The target is a PqqD family protein from an unclassified Microbacterium: MTGTAIPHRAEHVAWTAVDGCVYAVSPAGPTPFTVVELSETGSSVWMHIDGTAAVPSIVRRVADEWGVGTDDVAEGVRSFLRQLTDQHLVVWEATIPETSPPAPM

The starting binder is a nanobody, numbered sequentially along its chain: EVQLVESGGGLVQAGGSLRLFCAASGFTVSKSIMAWLRQAPGKRREWVALISPRGVKLYADSVKDRFTISRDNAKNTVSLQMNSLKPEDTAIYFCARVKNGEVDLWGQGTQVTVSS

The site is a largely hydrophobic stretch of target strands, including Ala14 to Thr16, Val18, Tyr23, Val25 and Val35, beside a loop bearing Pro32 and Phe33. The binder meets the strands mainly with CDR2, and the loop with its framework and CDR3. All structures and outcomes here are computed predictions, and real binding may differ. Each variant is built on the best design so far and compared with it.

Is there a binding penalty for aspartate in place of Leu50 and alanine in place of Ser52? In CDR2, the leucine rests on the target's Val25 and Val35, and the serine grazes Tyr23. No penalty is predicted, and no bonus, so neither mutation is kept. Both new residues touch Tyr23, Asp50 with a hydrogen bond, which may offset the lost valine contacts.

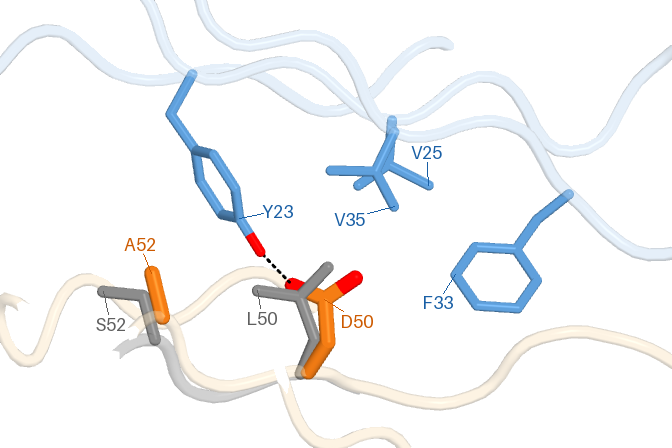
Aspartate in place of Leu50 and alanine in place of Ser52 near the target's Tyr23, Val25 and Val35, with old side chains gray, new ones orange and target residues blue. In every panel, a dashed line is a polar contact in that particular model; some don't hold up in repeat predictions, and the text doesn't count them.

Is binding enhanced by valine in place of Gly101 and tyrosine in place of Glu102? In CDR3, the glycine makes a backbone hydrogen bond with the target's Val35, and the glutamate brushes Thr31. No, predicted binding is essentially unaltered, and both are dropped. Val101 keeps the bond and leans on Val35, while Tyr102 lies against Thr31 and Thr34. The added contacts bring no evident gain.

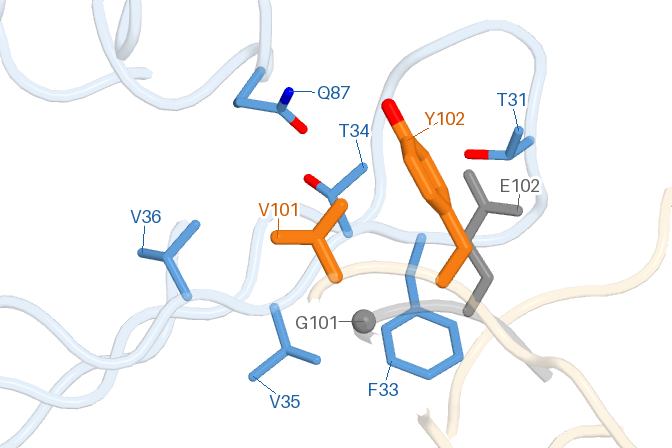
Valine in place of Gly101 and tyrosine in place of Glu102, with the target's Thr31, Thr34 and Val35.

Do tyrosine in place of Arg54 and proline in place of Val98 loosen the binder's hold? The CDR2 arginine forms a salt bridge with the target's Asp19, and the CDR3 valine touches Phe33. No, the modelled hold is about the same, and the starting design stays. Tyr54 only skims Tyr23, Pro98 touches Phe33 and Val35, and the binder's Gly101 loses its backbone bond. The Asp19 bridge seems dispensable, unless the proline compensates.

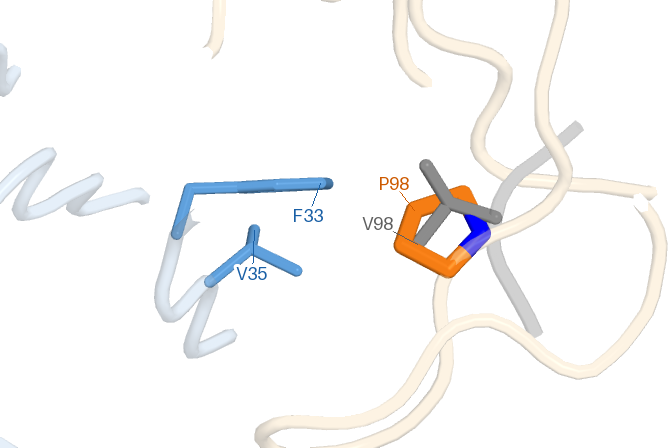
Proline in place of Val98, beside the target's Phe33 and Val35.

How does affinity compare with lysine in place of Arg54 and arginine in place of Gly101, giving up residues that bond to the target's Asp19 and Val35? The variant is predicted to outperform the start and becomes the best design so far. Lys54 forms a salt bridge with the target's Glu37, and Arg101 reaches Val36, though without the backbone bond. The binder's Leu58 also gains Ala24 and Val25. Either the new charge pairing or the longer reach could be responsible.

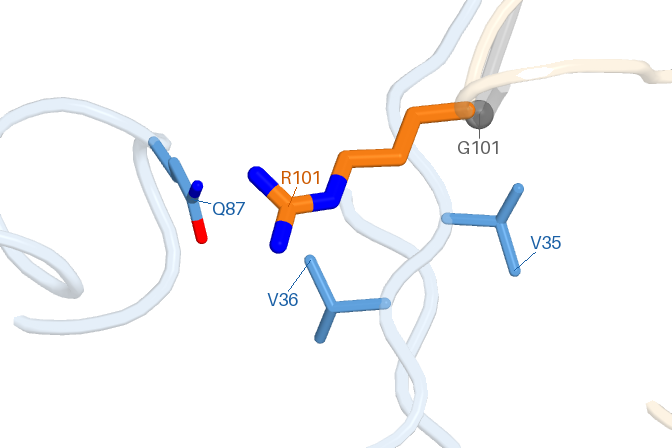
Arginine in place of Gly101, with the target's Val35, Val36 and Gln87.

Is there a cost to glycine in place of Asn100 and alanine in place of Val103? In CDR3, the asparagine has no lasting target contact, and the valine sits against the target's Phe33. None; the prediction is a bonus, and both are carried forward. Gly100 also stays clear of the target, and Ala103 still touches Phe33. The binder's Arg101 regains the Val35 backbone bond and adds Thr34 and Gln87, while Leu58 leaves Val25. Smaller neighbors may let CDR3 settle against the strand.

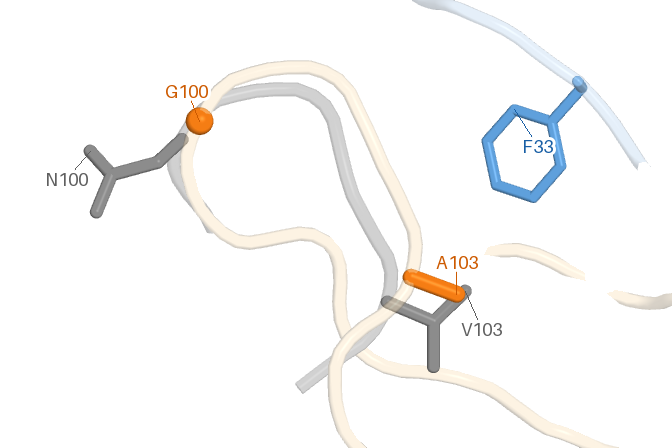
Alanine in place of Val103 and glycine in place of Asn100, with the target's Phe33.

Does binding improve with phenylalanine in place of Val56 and tyrosine in place of Leu58? In CDR2, the valine touches the target's Val18 and Tyr23, and the leucine spans Ala14 to Thr16, Tyr23 and Ala24. No, predicted binding is greatly diminished, and the pair is discarded. The binder cannot be placed reliably, so new contacts are unknown. Two aromatic rings may be too bulky here.

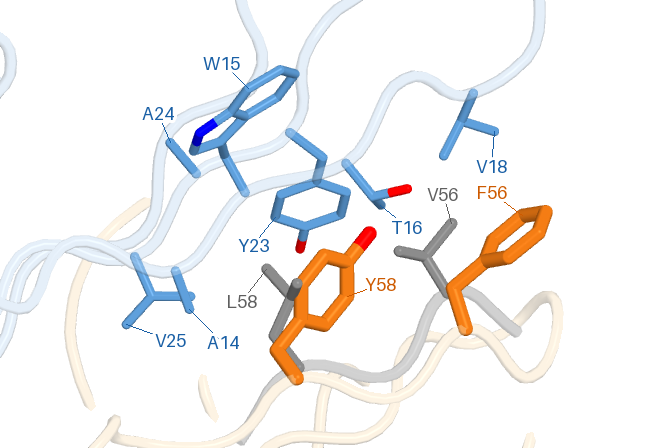
Tyrosine in place of Leu58 and phenylalanine in place of Val56, with the target's Ala14 to Thr16, Val18 and Tyr23.

Is the hold reduced by glutamate in place of Ile33 and aspartate in place of Glu102? The CDR1 isoleucine grazes the target's Val35, and the CDR3 glutamate now rests on Thr31. No, the expected hold is about unchanged, and neither is adopted. Glu33 hydrogen bonds to the target's Tyr23, while Asp102 only brushes Thr31 and Phe33. The binder's Arg44 loses a bond to Thr31, and Leu50 shifts from Val35 to Tyr23 and Val25. Gains and losses appear to cancel.

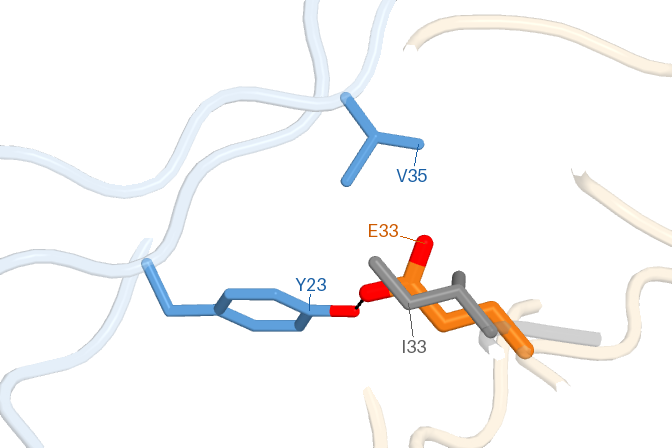
Glutamate in place of Ile33, near the target's Tyr23 and Val35.

Where does affinity stand with lysine in place of Leu50, which contacts the target's Val35, and isoleucine in place of Val56, which contacts Val18 and Tyr23? It is predicted to fall far short, and both are dropped. No dependable binding arrangement emerges. A long, positively charged chain among hydrophobic residues seems a likelier cause than the modest isoleucine change, although the shorter aspartate was tolerated at position 50.

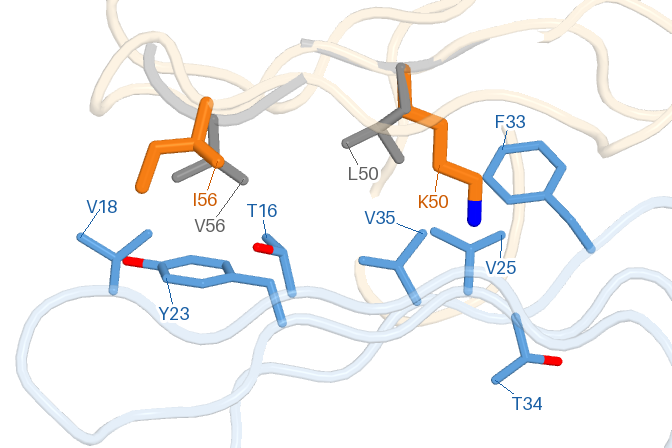
Isoleucine in place of Val56 and lysine in place of Leu50, laid onto the earlier design's pose near the target's Val18, Tyr23 and Val35.

Any penalty from lysine in place of Leu50 with phenylalanine in place of Leu58? These leucines cover the target's Val35 and the patch around Trp15 and Tyr23, respectively. Yes, a large predicted penalty, so both leucines stay. The binder's position is again uncertain. Lysine at 50 and a ring at 58 have each featured in an earlier large loss, so either could be at fault.

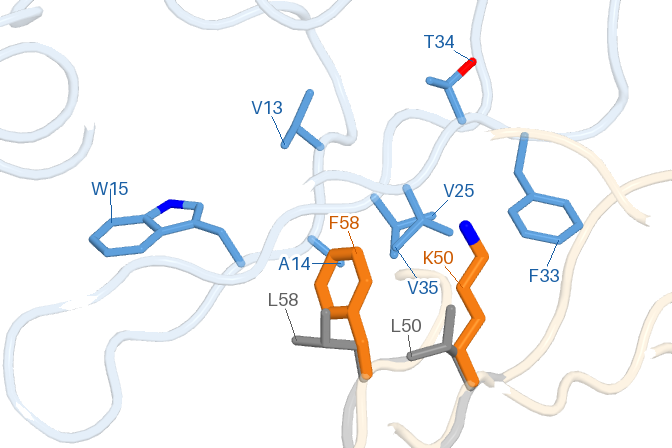
Phenylalanine in place of Leu58 and lysine in place of Leu50, laid onto the earlier design's pose near the target's Ala14, Trp15 and Val35.

Is binding strengthened by serine in place of Gly100 and glycine in place of Arg101? Gly100 has no steady partner, while the arginine lies along the target's Thr34 to Val36 and Gln87. No, modelled binding is diminished, and the variant is set aside. Ser100 finds no partner either, and Gly101 retains only the Val35 backbone bond. The binder's Glu102 also leaves Thr31. Losing arginine's long side chain is a plausible cause.

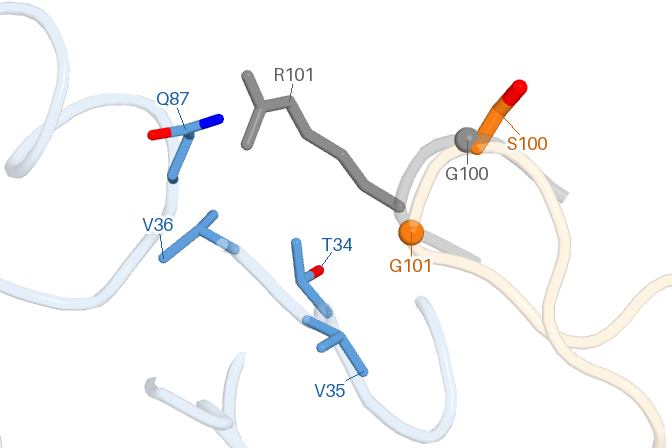
Glycine in place of Arg101 and serine in place of Gly100, with the target's Thr34 to Val36 and Gln87.

Does the grip weaken with tryptophan in place of Leu50, which touches the target's Val35, and glycine in place of Ser52, which skims Tyr23? Yes, the predicted grip is reduced, and neither is kept. Trp50 spreads over Tyr23, Val25 and Val35, Gly52 makes no lasting contact, and the binder's Arg101 gains a hydrogen bond to Gln87. These contacts do not explain the decline.

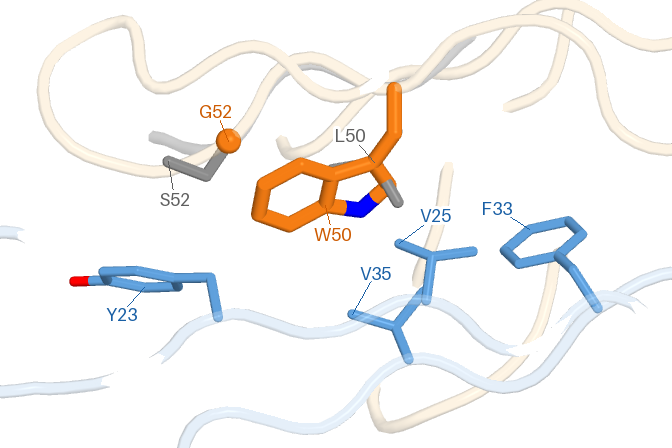
Tryptophan in place of Leu50 and glycine in place of Ser52, with the target's Tyr23, Val25 and Val35.

How does the binder fare with tryptophan in place of Val56 and isoleucine in place of Arg101? The valine meets the target's Val18 and Tyr23, and the arginine stretches from Thr34 to Gln87. Its computed affinity falls short, so the best design so far stands. Trp56 adds Thr16, but the binder's Leu58 loses Tyr23 and Ala24, perhaps through crowding. Ile101 keeps only the backbone bond, suggesting that a shorter, branched chain cannot match arginine's reach.

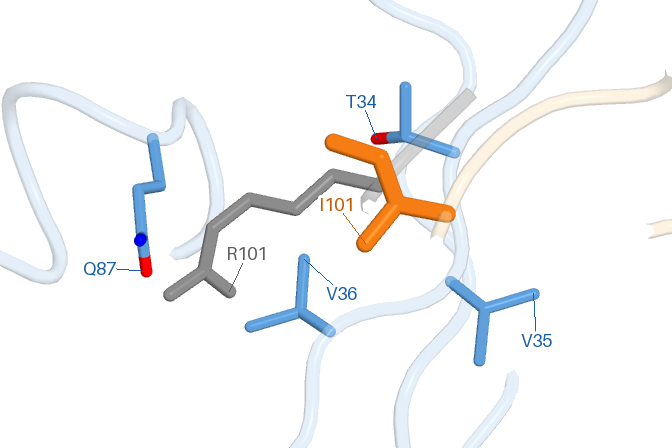
Isoleucine in place of Arg101, with the target's Thr34 to Val36 and Gln87.

Is a penalty attached to valine in place of Ile33 and threonine in place of Leu58? The isoleucine has only a glancing contact with the target's Val35, while the leucine covers the patch around Trp15. Yes, the predicted penalty is severe, and both are dropped. No trustworthy complex emerges. Since position 33 earlier accepted glutamate, suspicion falls on threonine, which may be too small and polar for leucine's patch.

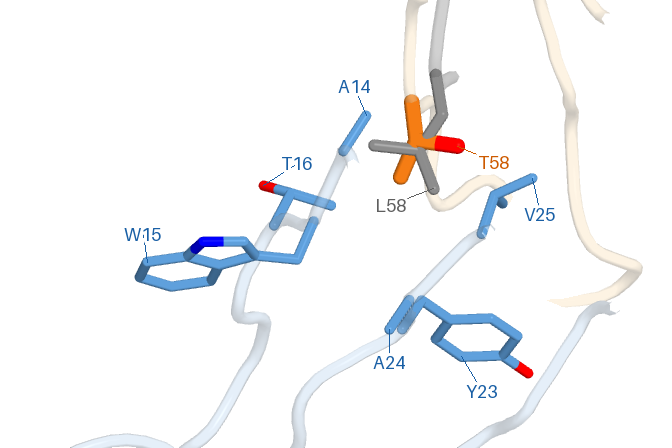
Threonine in place of Leu58, with the target's Ala14 to Thr16 and Tyr23 to Val25.

Do tryptophan in place of Ala35 and alanine in place of Glu102 enhance binding? The CDR1 alanine brushes the target's Phe33, and the glutamate rests on Thr31. No, expected binding is far weaker, and neither is retained. The binder has no well-defined placement. Position 102 has taken tyrosine and aspartate, so the likelier problem is tryptophan occupying space that the target's Phe33 needs.

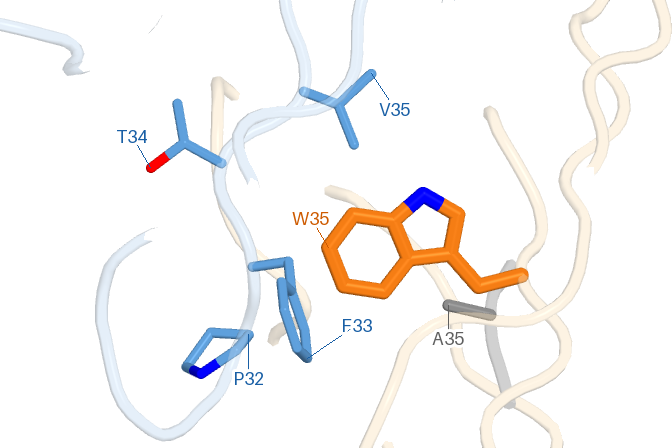
Tryptophan in place of Ala35, beside the target's Pro32 to Val35.

Do methionine in place of Arg101 and threonine in place of Glu102 reduce the hold? The arginine runs along the target's Thr34 to Val36 and Gln87, and the glutamate touches Thr31. No, the predicted hold becomes firmer, making this the best design so far. Met101 preserves the backbone bond and contacts with Thr34, Val36 and Gln87, suggesting that length matters more than charge. Thr102 hydrogen bonds to the backbone of Phe33. The binder's Ala35 also settles against that residue, while its Leu37 leaves Pro32. Either mutation may supply the gain.

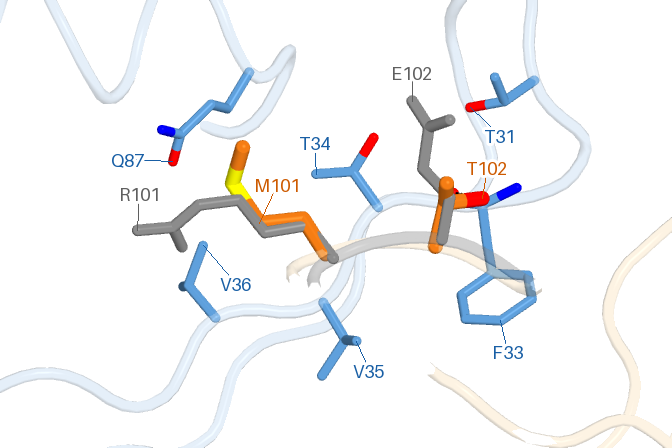
Methionine in place of Arg101 and threonine in place of Glu102, with the target's Thr31, Phe33 to Val36 and Gln87.

How does affinity compare with leucine in place of Val56 and glycine in place of Leu58? The valine touches the target's Val18 and Tyr23, and the leucine now covers Ala14 to Thr16, Tyr23 and Val25. The prediction falls far short, and both are discarded. The binding arrangement is unresolved. Glycine probably leaves the hydrophobic patch uncovered, though the change at 56 may contribute.

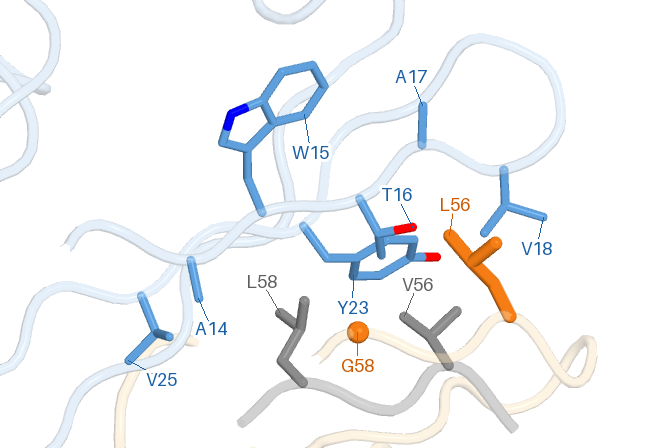
Glycine in place of Leu58 and leucine in place of Val56, with the target's Ala14 to Val18, Tyr23 and Val25.

The best design overall carries Lys54, Gly100, Met101, Thr102 and Ala103, and is predicted to bind far better than the start, with a confidently modelled interface: EVQLVESGGGLVQAGGSLRLFCAASGFTVSKSIMAWLRQAPGKRREWVALISPKGVKLYADSVKDRFTISRDNAKNTVSLQMNSLKPEDTAIYFCARVKGMTADLWGQGTQVTVSS

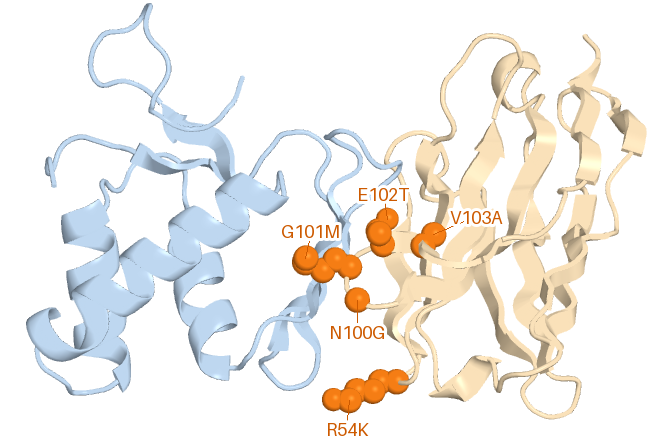
The final complex, with the target pale blue, the binder pale orange and side chains that differ from the start as orange spheres.

The predictions favor medium-sized hydrophobic side chains against this target's strands: the binder's Leu58 over the Trp15 patch, Val56 against Val18 and Tyr23, and Leu50 against Val35. The target's Phe33 is best surrounded by the binder's Leu37, Trp47 and Val98, with small alanines at 35 and 103. In CDR3, the preference is for glycine at 100, a long unbranched chain at 101 with its backbone bonded to the target's Val35, and threonine at 102 bonded to the Phe33 backbone. Polar support comes from the binder's Lys54 pairing with Glu37, Asp61 bonding to His12, and Arg44 bonding to the backbone of Gly29 to Thr31.

The predictions disfavor replacing the binder's Leu58, putting lysine or tryptophan at 50, enlarging 35 or 56, and shortening 101. Because mutations always came in pairs, each of these preferences is an inference.